Nanobody design against UPF0235 protein CMM34_02540

The target is UPF0235 protein CMM34_02540 from a Rhodospirillaceae bacterium.

Target sequence: MKNRPFTPIRDGILLDVRATANSSRVGLFGIYVDDHSNRSLRIAVQAPATKGDANKAIIKQLSKICGVPPSRITLIVGGTSRNKHFQVVGDPIALTQAFNLAVSSEFAIAERVAE

Starting nanobody, numbered sequentially along the chain: QVQLVETGGGLVQPGGSLRLSCTASGFTISNKLLTWYRQAPGKQRELVAVIVGIDDLTNYTDSVRGRFTISRDNTKNMVYLQMNSLKPEDTAVYYCNVQSSDSWGQGTQVTVSS

A model of the two together, with the target as the first chain:
């Protein structure tokens, strides 16, 4: 798999997220690719973009995707930005495989749409 | 108090099959990251198989792909590892794990020997 919205680190993984707040849809909706070919998980939440509500909702979605509790997921950068970076604590290999599986399901759709 | 108990190990000849079970207590396994690891003597513990909770998506380390199957039964709160076409190199203590925890059970010994 060539998509890399996540990077293994010593105690887990780093996730790159492109967030959509105030959405009627909730969940993972493929991969966002920016002008520099950086890839992010596209996550939508109903919560508004203010006061950290969207960030808490995103953490809940990431928790459901990878199957670890929200307490293992920390926003590192991008508290008020649509481009957010999270740390997920755990076995980097197991977590990478969990997110690879989620992305593979959405990746085929995203590739057809991204052109 | 979260507890995982592995059972189903044993001695088997090459080409044989075993089914490992992992009984979870103190929590429900639904939607959680569930893994099997193994540790051979003198080796580091290695990932064998993953099942991730939302859609029961699975993946495997290359050396077991096509031979091993991870599954779960949410109503019995159990995780399984079906191991077919066993080889001597599969000899190890097998451990199940939840949510990438640093807490480990006793494991179950699998020995594949002529």
């Amino acid at each position: 798999m060539k998509n890399r919205p996540f990077t293994p680190i010593r105690d887990g993984i780093l996730l790159d997220v492109r967030a959509t707040a105030n959405s009627s849809r909730v969940g993972l909706f493929g991969i966002y690719v920016d002008d520099h070919s950086n890839r992010s998980l596209r996550i939508a939440v109903q919560a508004p973009a203010t006061k950290g509500d969207a960030n808490k909702a995103i953490i809940k979605q990431l928790s459901k995707i990878c199957g670890v509790p929200p307490s293992r997921i920390t926003l590192i950068v991008g508290g008020t930005s649509r481009n957010k970076h999270f740390q997920v604590v755990g076995d980097p290999i197991a977590l990478t495989q969990a997110f690879n599986l989620a992305v593979s399901s959405e990746f085929a759709i995203a590739e057809r749409v991204a052109e | 108090q979260v507890q995982l108990v592995e059972t189903g190990g044993g001695l088997v000849q090459p080409g044989g099959s075993l089914r490992l079970s992992c009984t979870a207590s103190g929590f429900t396994i639904s939607n959680k990251l569930l893994t099997w690891y193994r540790q051979a003597p003198g080796k580091q513990r290695e990932l064998v198989a993953v099942i991730v909770g939302i859609d029961d998506l699975t993946n495997y380390t290359d050396s077991v792909r096509g031979r091993f199957t991870i599954s779960r039964d949410n109503t019995k709160n159990m995780v399984y590892l079906q191991m077919n076409s066993l080889k001597p190199e599969d000899t190890a203590v097998y451990y199940c794990n939840v949510q990438s925890s640093d807490s480990w059970g006793q494991g179950t010994q699998v020995t594949v020997s002529s």

All structures and binding outcomes here are computed predictions, and none has been measured.

Round 1. The binder takes Asn31 to Gly in CDR1 and Ser101 to Thr in CDR3, where the old residues graze the target's Gly67 and Arg72, respectively. The variant's predicted grip loosens sharply. No reliable binding arrangement emerges, which such faint contacts do not explain, so the starting sequence remains the working design.

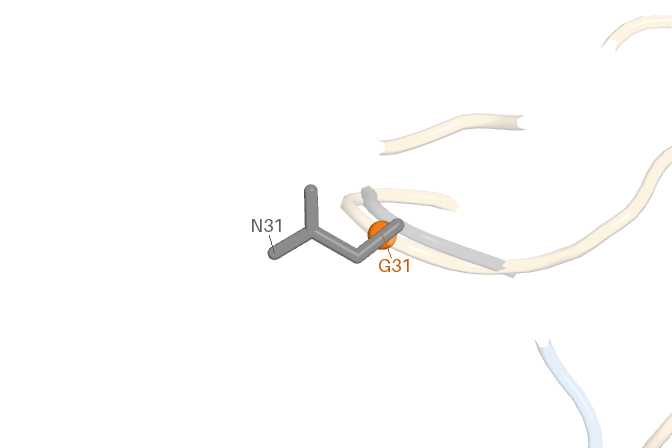
Asn31 to Gly overlaid on the earlier pose, with no target residue near enough to draw; close-ups show old side chains in gray, new ones in orange and target residues in blue. In every panel, a dashed line is a polar contact in that particular model; the text goes by what most predictions agree on, which may be fewer bonds.

Round 2. Leu33 to Ile changes a CDR1 residue that rests against the target's Gly67 and shares a backbone-to-backbone hydrogen bond with it. The way I read the prediction, this is a large loss for binding. The complex becomes uncertain. Isoleucine branches right beside the backbone, so it may disturb that close pairing despite being equally hydrophobic.

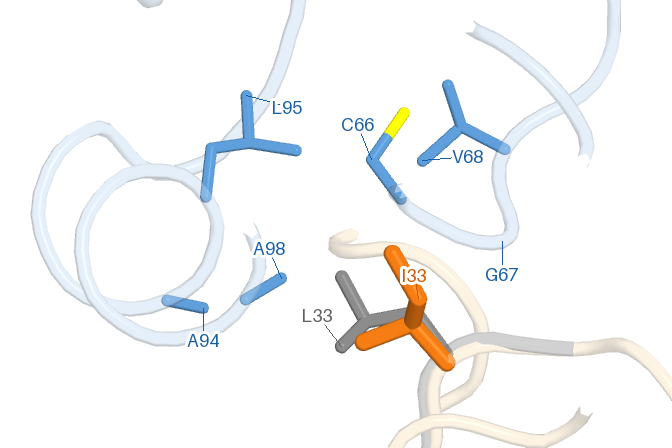
Leu33 to Ile overlaid on the earlier pose, near target Cys66, Gly67, Val68, Ala94 and Ala98.

Round 3. Next come Leu57 to Ile in CDR2 and Ser101 to Asp. The binder's Leu57 leans on the target's Leu101, while its Ser101 brushes Arg72. This variant likely binds far more loosely than the working design. It has no dependable pose, even with an acid introduced near an arginine, and either substitution could be responsible.

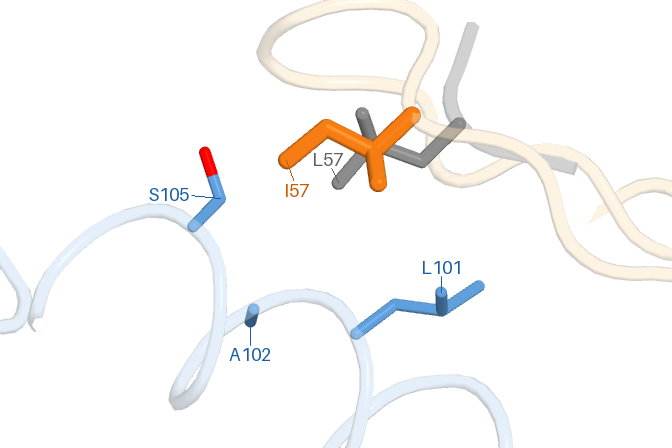
Leu57 to Ile, with target Leu101, Ala102 and Ser105.

Round 4. Leu57 to His, again at the contact with target Leu101, comes with Ser100 to Thr. This CDR3 serine sits against the target's Gly90 and hydrogen-bonds to the backbone of Asp91. The likely effect is much weaker binding. The model cannot place the binder with confidence. A polar ring may suit the leucine contact poorly, or threonine's extra methyl may crowd the target loop.

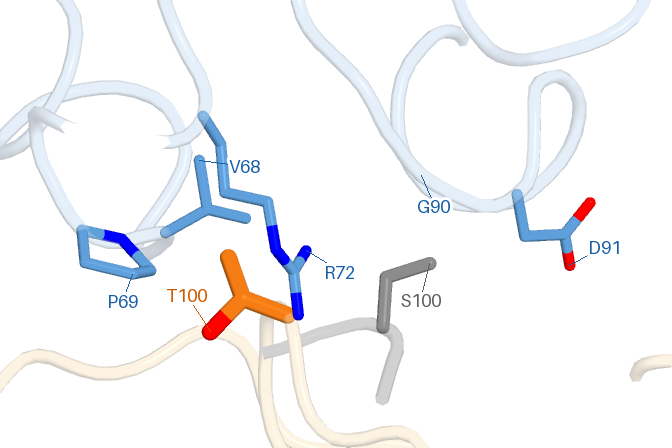
Ser100 to Thr overlaid on the earlier pose, near target Val68, Pro69, Arg72, Gly90 and Asp91.

Round 5. Asp55 to Asn alters a CDR2 residue with no consistent target contact. With this substitution, binding is expected to go up, and the variant becomes the working design. Asn55 just reaches the target's Ser105. The binder's Val52 trades target Cys66 for Leu101, while its Asn59 loses packing against Leu101 and its Ser100 against Gly90. These shifts do not clearly explain the gain, but a neutral amide may be easier than a charge to hold beside the target helix.

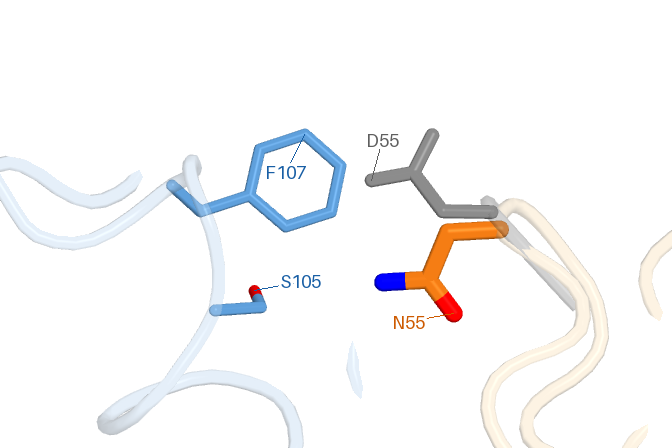
Asp55 to Asn, with target Ser105 and Phe107.

Round 6. In CDR2, Val52 to Phe is paired with Asn55 to Phe. Val52 nestles against the target's Ala98 and Leu101, and Asn55 skims Ser105. The modelled grip loosens greatly. No convincing complex forms, perhaps because the loop cannot fit two aromatic rings against the helix.

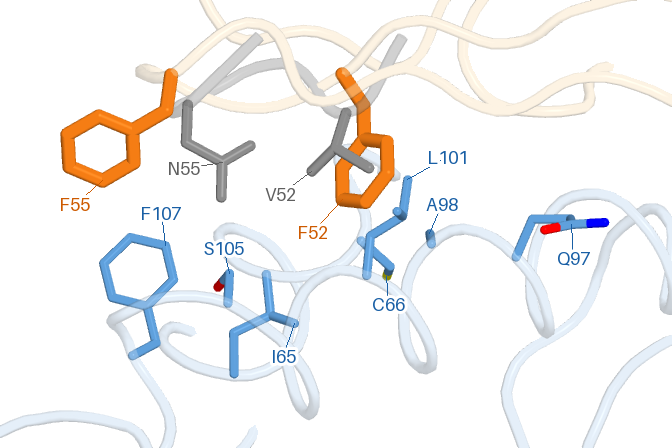
Val52 to Phe and Asn55 to Phe overlaid on the earlier pose, near target Ile65, Ala98, Leu101, Ser105 and Phe107.

Round 7. Val52 to Ala trims the side chain touching target Ala98 and Leu101, and Gly53 to Ala adds a methyl at its neighbor, which has no regular contact. As I see it, the pair is a large predicted gain, and it joins Asn55 in the working design. Ala52 keeps Leu101, and Ala53 lightly touches the target from Lys64 through Gly67. The binder's Leu33 now reaches target Ala94 and Ala98, and its Ile54 reaches Ala102, though its Asn59 and Gln99 give up packing against Gln97 and Val68, respectively. Less bulk at 52 may let neighboring side chains settle onto the helix, while Ala53 may stiffen the loop. This round cannot divide the credit.

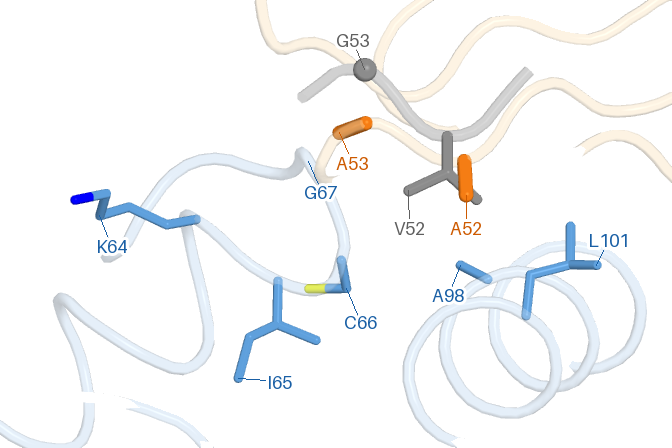
Val52 to Ala and Gly53 to Ala, with target Lys64 through Gly67, Ala98 and Leu101.

Round 8. Lys32 to Asp reverses a CDR1 charge that grazes target Gly67. Alongside it, Ser100 to Leu replaces a residue that now hydrogen-bonds to target Arg72 through its own backbone, and also to the backbone of Asp91. The prediction puts this variant far below the working design. Leu100 packs against target Val68, Ala94 and Leu95 and keeps the Arg72 bond, but loses the Asp91 bond. The binder shifts, breaking its Leu33 contact with Ala94, its Ile54 contact with Ala102 and its Gln99 bond to Arg72. The leucine may be prying the interface out of position, although the charge reversal could contribute.

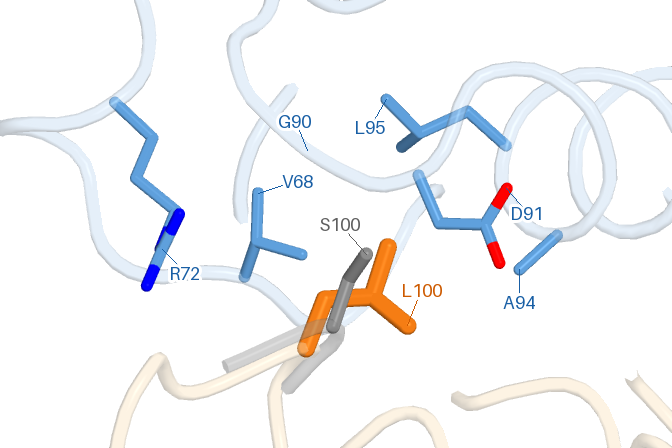
Ser100 to Leu, with target Val68, Arg72, Asp91, Ala94 and Leu95.

Round 9. Asn31 to Gly is combined with Ala52 to Val, at positions that brush target Gly67 and pack against target Leu101, respectively. The likely result is that binding gets much weaker. Gly31 still brushes Gly67, Val52 regains Ala98, and the binder's Asn59 packs against Gln97 again, but its Leu33 loses Ala94. This partly undoes the round 7 rearrangement, which makes me suspect the valine.

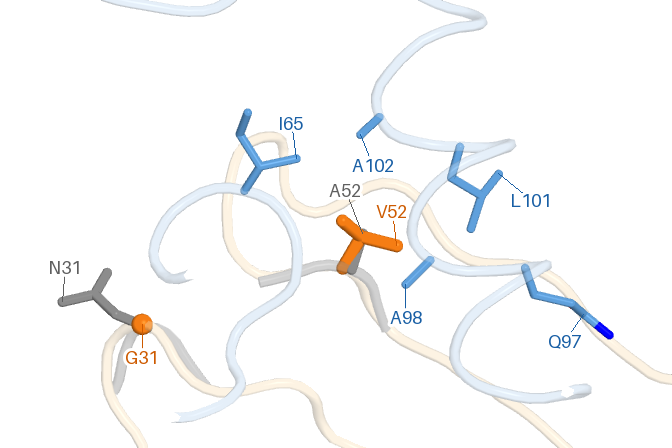
Ala52 to Val and Asn31 to Gly, with target Ile65, Gln97, Ala98, Leu101 and Ala102.

Round 10. Leu33 to Tyr comes with Val50 to Leu. Leu33 holds its backbone bond to target Gly67 and packs against Gly67, Ala94 and Ala98, while Val50 in CDR2 meets target Gln97. If both are applied, binding is predicted to drop steeply. The binder finds no trustworthy placement. Both side chains grow, and either could overfill a snug space.

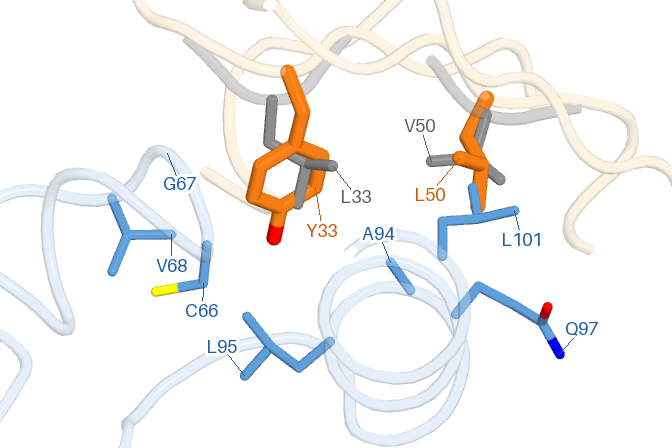
Leu33 to Tyr and Val50 to Leu overlaid on the earlier pose, near target Gly67, Ala94, Gln97 and Leu101.

Round 11. Asn31 to Gly, at the light contact with target Gly67, now accompanies Leu57 to Ala, at the contact with target Leu101. The predicted grip neither tightens nor loosens appreciably, and the working design stays as it is. Both contacts survive with the smaller residues. Gly31 therefore looks tolerable here, strengthening the case against Val52 in round 9. Position 57 apparently does not need leucine's full bulk.

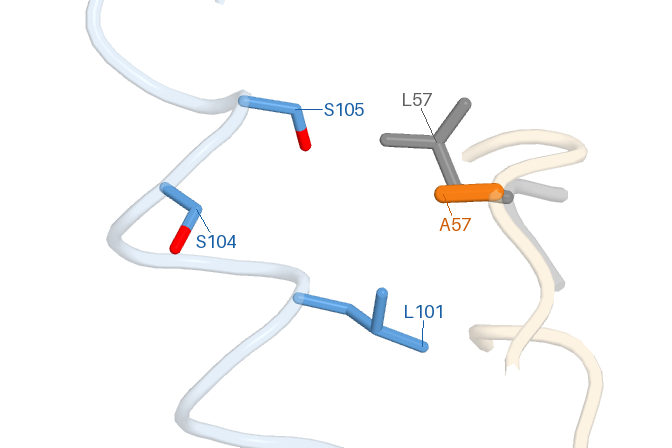
Leu57 to Ala, with target Leu101, Ser104 and Ser105.

Round 12. Ile54 to Val shortens a CDR2 side chain lying against target Ile65 and Ala102. Gln99 to Tyr replaces a CDR3 residue that packs against target Pro69 and bonds to Arg72 through its backbone. To my eye, the prediction shows a heavy loss for binding. The pose becomes unreliable. Valine may fall short of its partners, or the tyrosine ring may crowd the target loop.

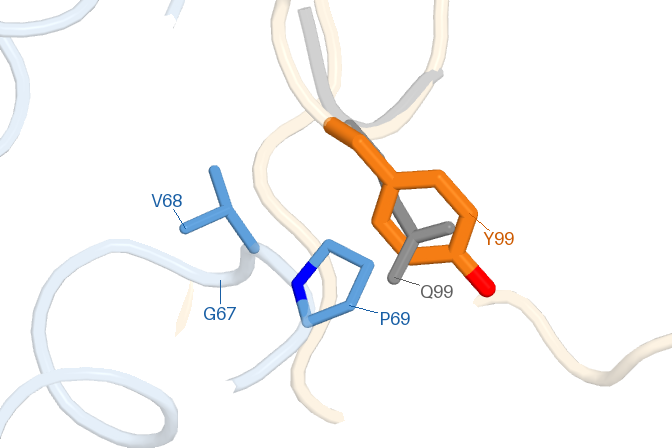
Gln99 to Tyr, with target Gly67, Val68 and Pro69.

Round 13. Asn55 to Gln lengthens a residue that, in the current working design, hydrogen-bonds to the backbone of target Leu101. This variant is likely a looser binder. Gln55 loses that bond and only skims target Ser105 and Phe107, although the binder's Gln99 recovers contact with Val68. The extra methylene probably carries the amide past its partner.

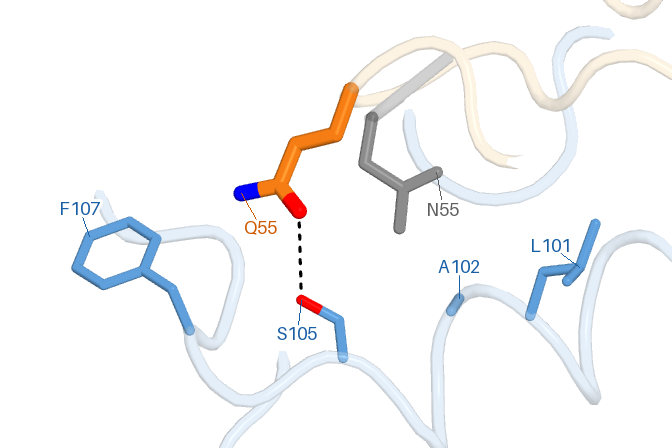
Asn55 to Gln, with target Leu101, Ala102, Ser105 and Phe107.

Round 14. Leu57 to Ile, facing target Leu101, is joined by Gln99 to Glu, facing target Pro69 and Arg72. The expected effect is far weaker binding. No credible pose results. Ile57 also appears in round 3, so its branching may be unwelcome, but it is never tested alone, and partly burying a charge at 99 could also be costly.

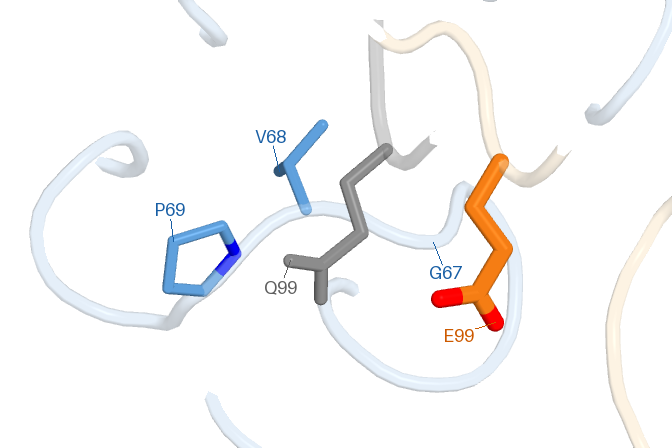
Gln99 to Glu, with target Gly67, Val68 and Pro69.

Round 15. Leu33 to Ser changes the side chain spanning target Gly67, Ala94 and Ala98, and Ala53 to Leu enlarges the one grazing target Lys64 through Gly67. With both in place, computed binding falls a long way. The model gives no firm arrangement. Serine would remove hydrophobic packing, while leucine may collide with the end of the target helix.

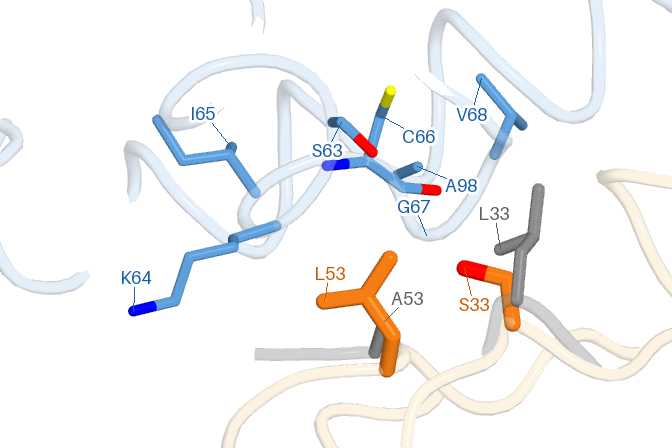
Leu33 to Ser and Ala53 to Leu overlaid on the earlier pose, near target Ser63 through Val68 and Ala98.

Round 16. Val50 to Glu puts an acid at the position that presses against target Gln97. The grip is predicted to loosen drastically. The complex is no longer well defined. Although glutamine is polar, its surroundings here are largely hydrophobic, so a carboxylate probably sheds water without adequate compensation.

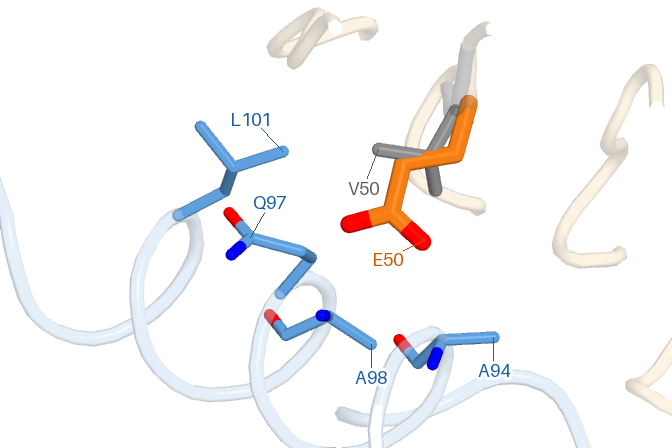
Val50 to Glu overlaid on the earlier pose, near target Ala94, Gln97, Ala98 and Leu101.

The best design overall comes from round 7 and carries Val52 to Ala, Gly53 to Ala and Asp55 to Asn. It has a confidently modelled interface and is predicted to bind far better than the start.

Final sequence: QVQLVETGGGLVQPGGSLRLSCTASGFTISNKLLTWYRQAPGKQRELVAVIAAINDLTNYTDSVRGRFTISRDNTKNMVYLQMNSLKPEDTAVYYCNVQSSDSWGQGTQVTVSS

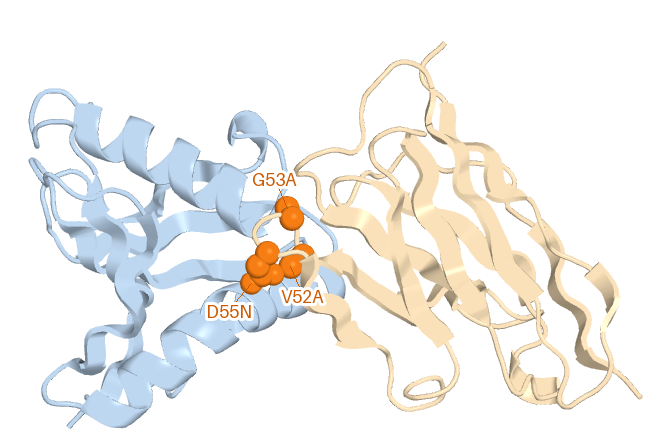
The final complex, with the target in pale blue, the binder in pale orange and the substituted side chains as orange spheres.

For this target, the predictions favor a close, mostly hydrophobic fit along its helix from Ile93 to Ala102. On the binder, keep Leu33 for its packing against target Ala94 and Ala98 and its backbone bond to Gly67. Keep Val50 against Gln97, and Ile54 against Ile65 and Ala102. Position 52 does best small, paired with Ala53, and position 55 prefers a short neutral amide that reaches the backbone of target Leu101. Position 57 accepts leucine or, alongside Gly31, alanine.

The modelled polar anchors are the binder's Gln99 and Ser100 at target Arg72 and Asp91, its Asn59 at Gln97 and its framework Tyr37 at Asp91. Framework Leu47 covers target Ile93 and Ala94. Those last three binder positions are never varied, so their preferences are unknown.

The predictions argue most directly against isoleucine at 33, glutamate at 50 and glutamine at 55. Extra bulk at 33, 50, 52, 53, 99 or 100 also looks risky, though that evidence comes from paired substitutions.